Target, a cystatin domain-containing protein from Tetrapoda: MMTCGGLGGSQTADSEVQGICDQMKGEFLKQSGVNASVFKAIEYKTQVVAGTNYFIKVHLGGDKYAHIRVYQSLPHAGSKLRLDRFQVDKTKDDKVDHF

Starting antibody Fv: VH: EVQLVESGGGLVQPGGSLRLSCAASGFTFSDSLFNWVRQAPGKGLEWVGEIDAEENGYTTHYAESVKGRFTISRDDSKNSLYLQMNSLKTEDTAVYYCAREATWVPSPSNSTYREFPWGQGTTVTVSS VL: DIVMTQTPLSLSVTPGQPASISCKSSQSKNPRLFSLYLNWVLQKPGQSPQRLIYEASNRASGVPDRFSGSGSGTDFTLKISRVEAEDVGVYYCMQLYYPITFGQGTKLEIK

Predicted complex (target, then binder):
């Protein structure tokens, strides 16, 4: 997991990233207005910004995908999550990237 | 040019107070978390505290050794960071540096989010 | 508090030879994220500190490619492939995931 800041591709989501998605699901659905039968994290990238930005590809069911950006504060600031941006109408083949 | 410049150091007696300043330029001040770090003569680096950006509530955290005596503040309109030091002790004698971390980059084109400036330092001497 | 332990604390290196500095953290509850916040700082004689490596392995602007960082979890390494006279100073590892702590420093000298 060495080259998070540059050269590697996205990482496969794990239970921790799925947990982030689960906490953001309600706000995402409200803001985006999309319908989702599932909300499964597929892959992600990170960016260090005195905290961590997560860029997560999320499967919404069927052929529907979205990319979400979630900020997580540092542990001593409470590790709080904030949904900052998202992109809807993504496809299975769209790779997640910084936005 | 990305830059931090500390000022306000000097000689003070134990129990006294000083206010240090850190002036910033060349990057987006409001999107930054700032640290104060000190270095006692002949010793290594020691974190003093931090102040987060407005987006994160301007929250502060301090090393246990200074908690209750030191206060970090910032004025985003002046691109300035401050360290108020009260009840100074001889063990607070050090060079004090300010340092920056980006907290959020509102645009991918903002190339300064990977700039990690440290100031030149300002010297505080606490002695009788 | 997270303790960062550097080894060695002092190095004396013949110019042109490699150098390696180890940094180990006292814990790794979240090793993926913690690794993203591992940095290396150089303080040259009479100067303020400057960041060499961020996110464990990325060189800061202007840092020569003879410097490389690696590691993950609790174990991190800074390497200099060919030491030059300008590389003298004290090297610190620094973690920023928790309230900042530094290693003790490794003084590099030319032999």
């Amino acid at each position: 997991m060495m080259t998070c800041g540059g050269l590697g591709g996205s990482q496969t989501a794990d239970s921790e990233v799925q947990g982030i998605c689960d906490q953001m699901k309600g706000e995402f659905l409200k803001q985006s207005g999309v319908n989702a039968s599932v909300f499964k994290a597929i892959e992600y990238k990170t960016q260090v910004v005195a905290g961590t930005n997560y860029f997560i590809k999320v499967h919404l069911g069927g052929d529907k995908y979205a990319h979400i950006r979630v900020y997580q504060s540092l542990p001593h600031a409470g590790s709080k999550l904030r949904l900052d941006r998202f992109q809807v109408d993504k496809t299975k083949d769209d790779k997640v990237d910084h936005f | 040019e990305v830059q931090l410049v500390e000022s306000g150091g000097g000689l003070v007696q134990p129990g006294g107070s000083l206010r240090l300043s850190c002036a910033a330029s060349g990057f987006t001040f409001s999107d930054s978390l700032f640290n104060w770090v000190r270095q006692a003569p002949g010793k290594g680096l020691e974190w003093v505290g931090e102040i987060d950006a407005e987006e994160n509530g301007y929250t502060t955290h301090y090393a246990e050794s200074v908690k209750g005596r030191f206060t970090i503040s910032r004025d985003d309109s002046k691109n300035s960071l401050y360290l108020q030091m009260n009840s100074l002790k001889t063990e607070d004698t050090a060079v004090y540096y300010c340092a920056r971390e980006a907290t959020w980059v509102p645009s991918p084109s903002n190339s300064t989010y990977r700039e990690f400036p440290w100031g030149q330092g300002t010297t505080v001497t606490v002695s009788s | 508090d997270i303790v960062m332990t550097q080894t060695p604390l002092s190095l004396s290196v013949t110019p042109g030879q490699p150098a390696s500095i180890s940094c180990k953290s006292s814990q790794s509850k979240n090793p993926r994220l913690f690794s993203l916040y591992l940095n290396w700082v150089l303080q040259k004689p009479g100067q303020s500190p400057q960041r060499l490596i961020y996110e464990a392995s990325n060189r800061a602007s202007g840092v020569p490619d003879r410097f490389s960082g690696s590691g993950s979890g609790t174990d991190f390494t800074l390497k200099i492939s060919r030491v030059e006279a300008e590389d003298v100073g004290v090297y610190y590892c620094m973690q920023l995931y928790y309230p900042i702590t530094f290693g003790q420093g490794t003084k590099l000298e030319i032999k």

The starting model placed the Fv over the target's V48–G51 turn and neighboring L74–H76 segment. On one flank, the light chain reached target D14, E16 and Y44; on the other, the heavy chain met target R69, Y71 and R82. Numbering runs sequentially along each chain shown. All structures and binding effects here came from calculation, not experiment.

## Variant 1: light-chain L33K

Light-chain L33K, in CDR-L1, was predicted to impair binding severely. The leucine had rested against target T52, and with lysine the Fv could not be placed reliably. A charge was probably costly in that packed spot.

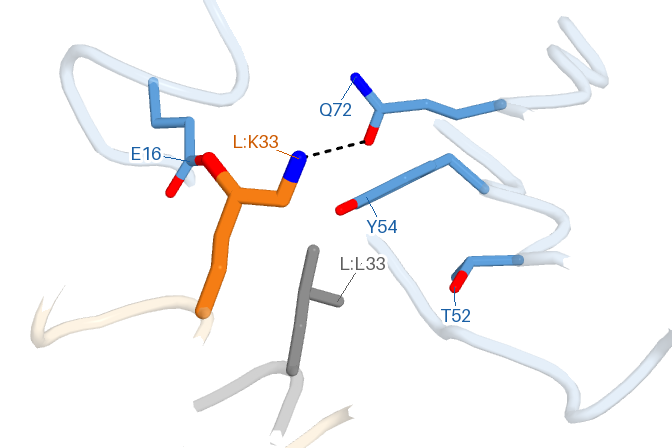
Light-chain L33K is shown with the old side chain gray, the new one orange, and target E16, T52, Y54 and Q72 blue. Each close-up shows one of several predicted models, with close polar atoms joined by dashes; the discussion ignores those that don't recur across predictions.

## Variant 2: heavy-chain T103S, light-chain E55K

Pairing heavy-chain T103S in CDR-H3 with light-chain E55K in CDR-L2 sent computed binding far down. The threonine had only grazed target V49, A50 and Y71, while the glutamate lay against target V48. No dependable complex emerged. The charge reversal was the more drastic change, but the pair left the blame unassigned.

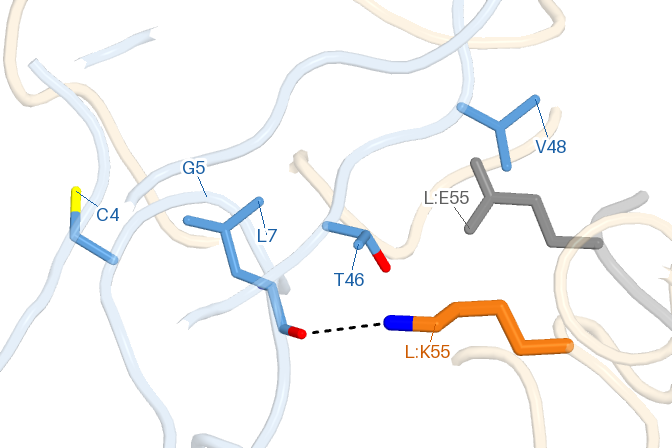
Light-chain E55K is shown with target L7, T46 and V48.

## Variant 3: heavy-chain E101R

Heavy-chain E101R, in CDR-H3, was favored by the calculation and became the running best. Where glutamate had scarcely reached target A50, arginine packed against it, and the binding pose shifted. The longer side chain may have covered this small nonpolar residue better; no new salt bridge appeared.

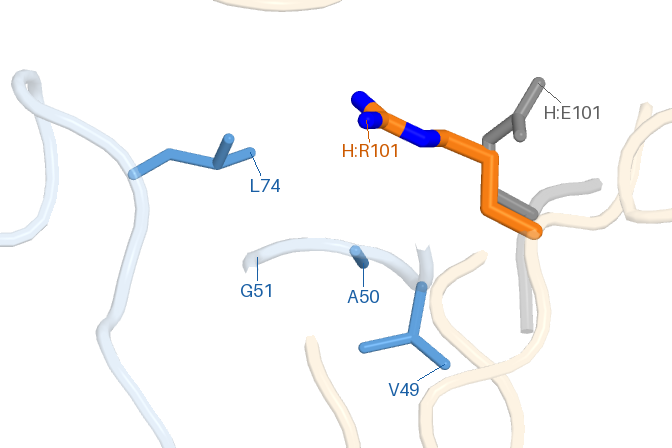
Heavy-chain E101R is shown with target V49, A50, G51 and L74.

## Variant 4: heavy-chain S107N, light-chain Y37L

Heavy-chain S107N in CDR-H3 and light-chain Y37L in CDR-L1 left computed binding about level and were not kept. Neither serine nor asparagine engaged the target steadily. The tyrosine had contacted target V48, G51 and L74 and hydrogen-bonded around G51 and T52, whereas leucine retained only V48.

As the Fv shifted, heavy-chain W104 picked up target H98 and light-chain Y98 picked up target H76. These gains may have offset the losses, which included the salt bridge from light-chain R32 to target E16.

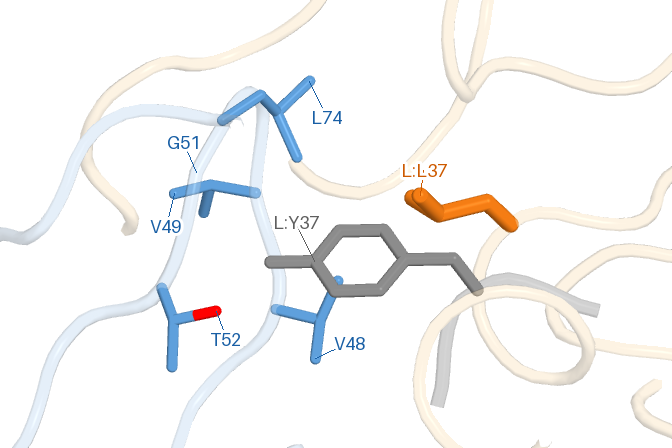
Light-chain Y37L is shown with target V48, G51, T52 and L74.

## Variant 5: heavy-chain P108N, light-chain Y98L

The variant with heavy-chain P108N in CDR-H3 and light-chain Y98L in CDR-L3 was far inferior by the score. The proline had leaned on target H98 and the tyrosine on target P75; without them, the Fv's placement was uncertain. Lost ring packing or a looser CDR-H3 could have been responsible.

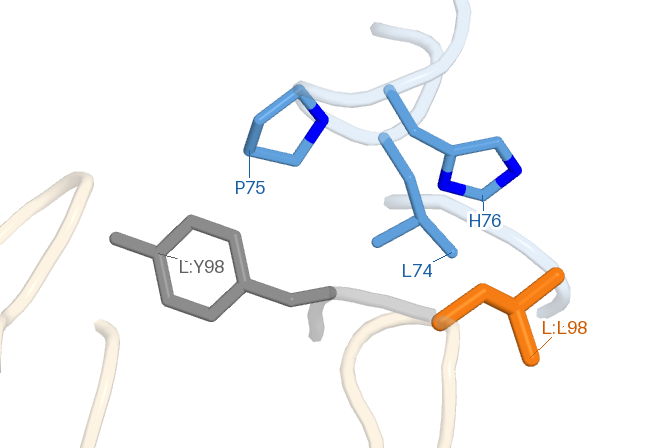
Light-chain Y98L is shown with target L74, P75 and H76.

## Variant 6: heavy-chain N56Y and A102E

Heavy-chain N56Y in CDR-H2 and A102E in CDR-H3 were together predicted to diminish binding. Tyrosine kept the asparagine's packing with target Y71 and hydrogen bond to R82, and also lay against that arginine, which heavy-chain E55 ceased to do. The new glutamate touched target V49, but the alanine's backbone hydrogen bond to target A50 was gone. That loss may have mattered, though neither edit was isolated.

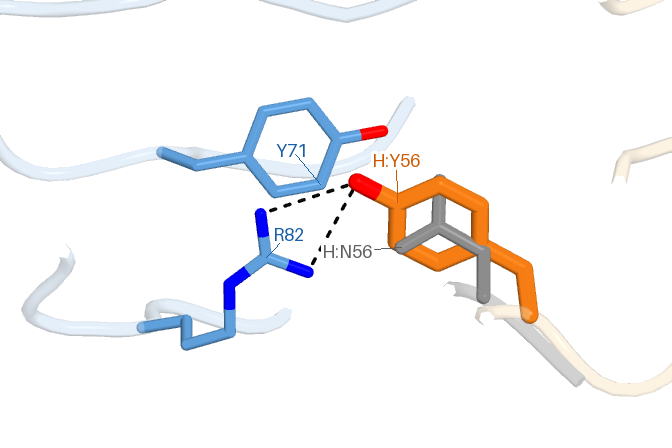
Heavy-chain N56Y is shown with target Y71 and R82.

## Variant 7: heavy-chain E55I

Heavy-chain E55I, in CDR-H2, was predicted to boost binding and joined E101R in the running best. The glutamate had formed a salt bridge with target R82 but also sat near target D84. Isoleucine kept the packing on that arginine, and relief from acid–acid repulsion plausibly outweighed the lost bridge.

The pose also shifted. Heavy-chain R101 gained a hydrogen bond to the backbone of target V49, and the backbones of heavy-chain V105 and P106 bonded to target R69 and R85, respectively.

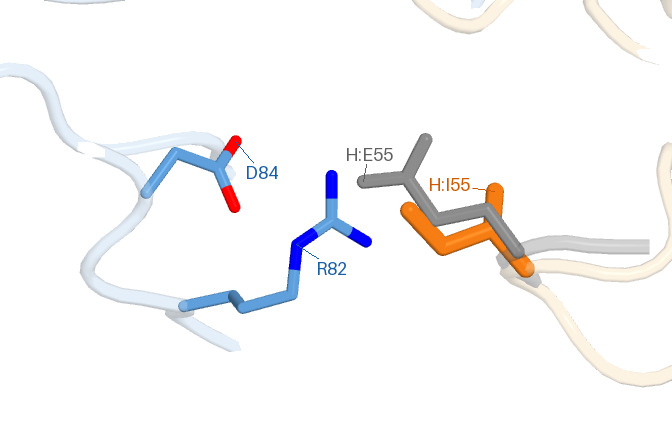
Heavy-chain E55I is shown with target R82 and D84.

## Variant 8: heavy-chain N56D

With heavy-chain N56D, computed binding dropped sharply. Asparagine had hydrogen-bonded to target Y71 and R82, while aspartate merely brushed Y71, and the newly gained CDR-H3 hydrogen bonds disappeared. Since the two side chains are similar in size, the added charge or lost hydrogen-bond donor was the likely cause, despite the arginine nearby.

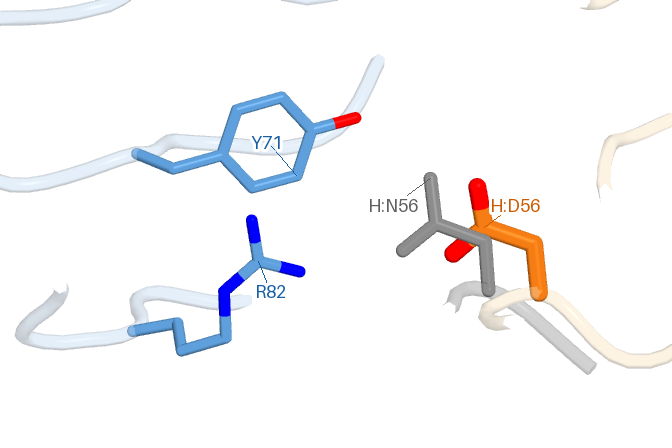
Heavy-chain N56D is shown with target Y71 and R82.

## Variant 9: light-chain R32N and Y97M

Light-chain R32N in CDR-L1 and Y97M in CDR-L3 were strongly disfavored by the calculation. The arginine had made salt bridges to target D14 and E16 and a hydrogen bond to Y44, and the tyrosine had packed against target P75. Either loss could have mattered, but the model was too uncertain to show replacement contacts.

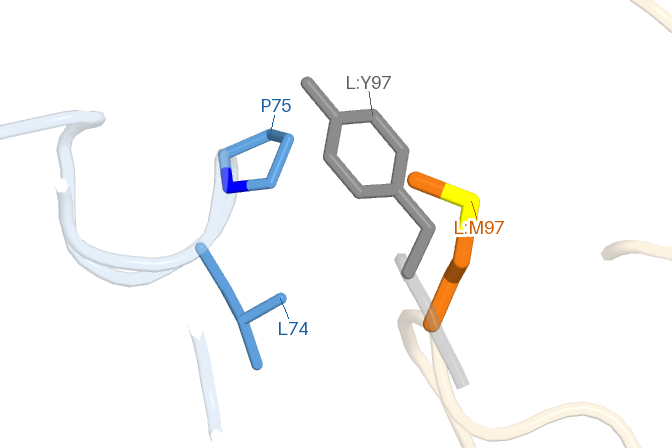
Light-chain Y97M is shown with target L74 and P75.

## Variant 10: heavy-chain T103S and W104Y

Heavy-chain T103S and W104Y, neighbors in CDR-H3, were predicted to improve binding, and both entered the running best. Serine, like threonine, only skimmed target V49, A50 and Y71. Tryptophan had sat loosely by target R69, R82, D84 and R85, whereas tyrosine hydrogen-bonded to R85.

That bond offered a plausible explanation, although the edits were not separated. Tolerance of serine here also cast suspicion on light-chain E55K in variant 2.

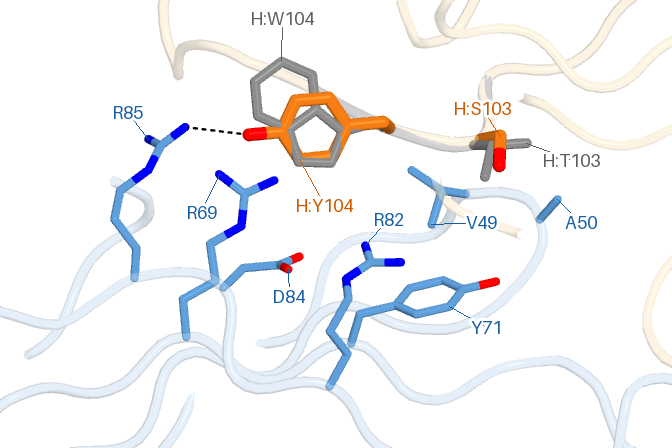
Heavy-chain W104Y and T103S are shown with target V49, A50, R69, Y71 and R85.

## Variant 11: heavy-chain A102V

Heavy-chain A102V was about even by the score and was not retained. Valine preserved the backbone hydrogen bond to target A50 and added packing on V49, while light-chain N30 lost its bond to target E16. A modestly larger nonpolar group apparently fitted without net benefit.

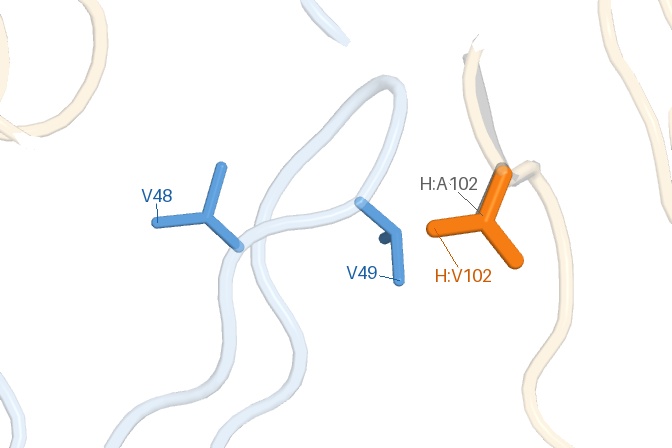
Heavy-chain A102V is shown with target V48 and V49.

## Variant 12: heavy-chain V105Q, light-chain Y37N

Heavy-chain V105Q in CDR-H3, combined with light-chain Y37N, was predicted to diminish binding greatly. The valine had contacted target Q47 and bonded through its backbone to R69; the tyrosine had spanned target V48, G51 and L74. No trustworthy pose remained. Polar amides probably replaced that packing poorly at one or both positions.

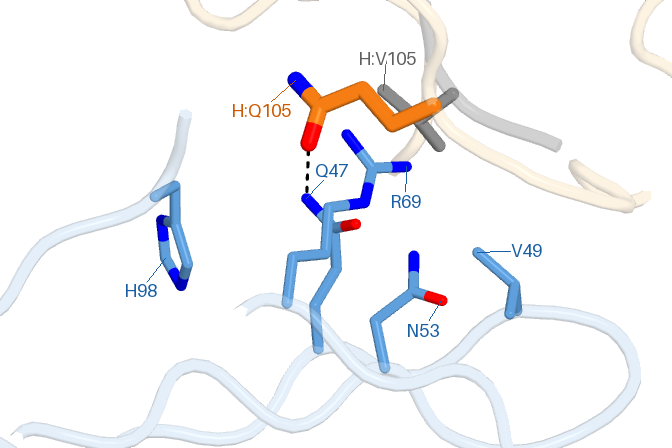
Heavy-chain V105Q is shown with target Q47, V49 and R69.

## Variant 13: light-chain R32K

Light-chain R32K made little difference to computed binding, so arginine stayed. Lysine held the salt bridge to target D14 but gave up the E16 and Y44 contacts. A positive charge reaching this acidic patch seemed to be enough.

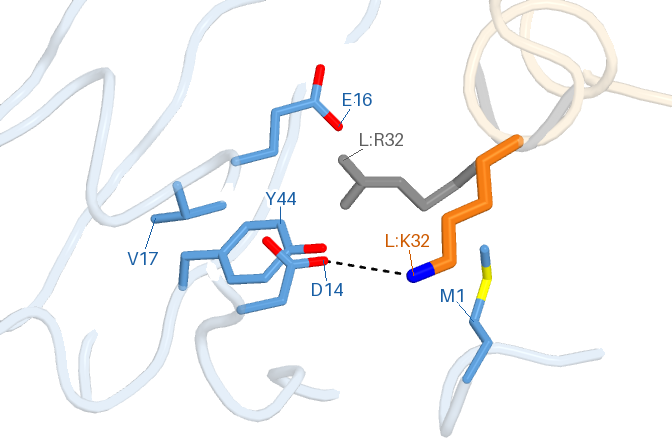
Light-chain R32K is shown with target D14, E16 and Y44.

## Variant 14: light-chain Y97F

Light-chain Y97F was heavily disfavored by the calculation. Phenylalanine sat against target L74 and P75 just as tyrosine had, so the local contacts did not explain the drop. Elsewhere, light-chain Y98 moved from target P75 to H76, and hydrogen bonds were lost from heavy-chain H61 to target H76 and from light-chain N30 to target E16. The hydroxyl may have helped position the interface indirectly.

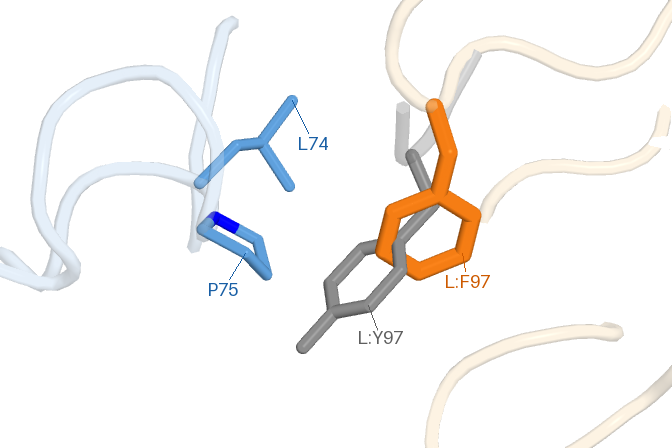
Light-chain Y97F is shown with target L74 and P75.

## Variant 15: heavy-chain N56D, light-chain R32N

When heavy-chain N56D was paired with light-chain R32N, computed binding fell steeply. The aspartate lost the hydrogen bonds to target Y71 and R82, and the new asparagine kept none of the arginine's contacts with target D14, E16 and Y44. Because the heavy-chain edit had been very costly alone, the light-chain edit's share remained unclear.

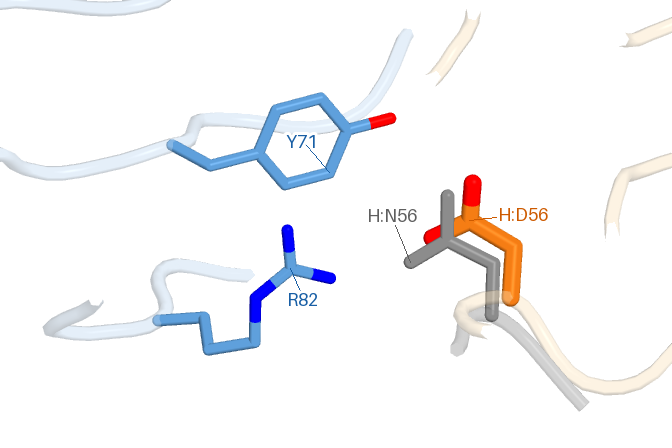
Heavy-chain N56D is shown beside target Y71 and R82.

## Variant 16: heavy-chain S103F

Heavy-chain S103F proved far inferior by the score. The ring packed against target A50 and Y71, which serine had hardly touched, but heavy-chain N56 lost its packing on that tyrosine. Heavy-chain Y104 traded its bond to target R85 for packing on R69, and heavy-chain V105 lost its backbone bond to target R69. The added bulk probably displaced its neighbors.

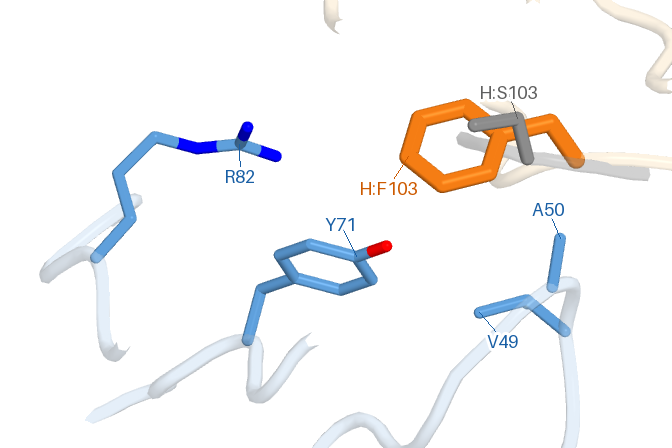
Heavy-chain S103F is shown with target V49, A50, Y71 and R82.

## What the target wants

The overall best was variant 10, far superior to the start by the score and confidently modeled, carrying heavy-chain E55I, E101R, T103S and W104Y: VH: EVQLVESGGGLVQPGGSLRLSCAASGFTFSDSLFNWVRQAPGKGLEWVGEIDAEINGYTTHYAESVKGRFTISRDDSKNSLYLQMNSLKTEDTAVYYCARRASYVPSPSNSTYREFPWGQGTTVTVSS VL: DIVMTQTPLSLSVTPGQPASISCKSSQSKNPRLFSLYLNWVLQKPGQSPQRLIYEASNRASGVPDRFSGSGSGTDFTLKISRVEAEDVGVYYCMQLYYPITFGQGTKLEIK

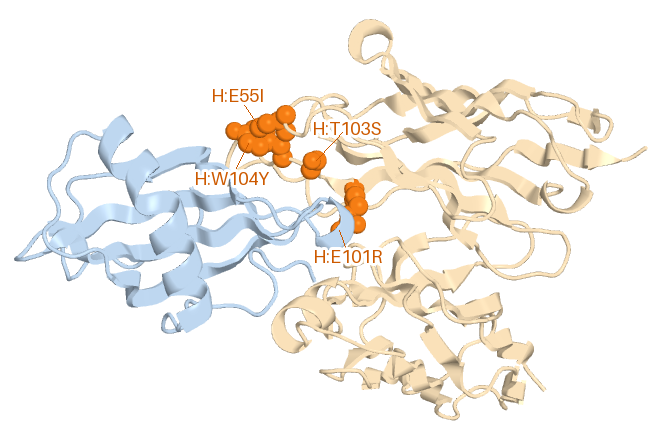
The whole final complex is shown with the target pale blue, the binder pale orange and side chains that differ from the start as orange spheres.

The predictions favored close packing around the target's V48–G51 turn, with arginine at heavy-chain 101, alanine or valine preserving the backbone bond at heavy-chain 102, and tyrosine, or perhaps leucine, at light-chain 37. By target Y71, R82 and R85, they preferred neutral heavy-chain residues: a hydrophobe at 55, asparagine at 56, and a small residue at 103 alongside tyrosine at 104. The best models also kept light-chain Y97 and Y98 against target P75 and a positive charge at light-chain 32 facing target D14.

The calculation argued against acids at heavy-chain 55, 56 and 101, a bulky ring at heavy-chain 103, lysine at light-chain 33 and removal of the light-chain Y97 hydroxyl.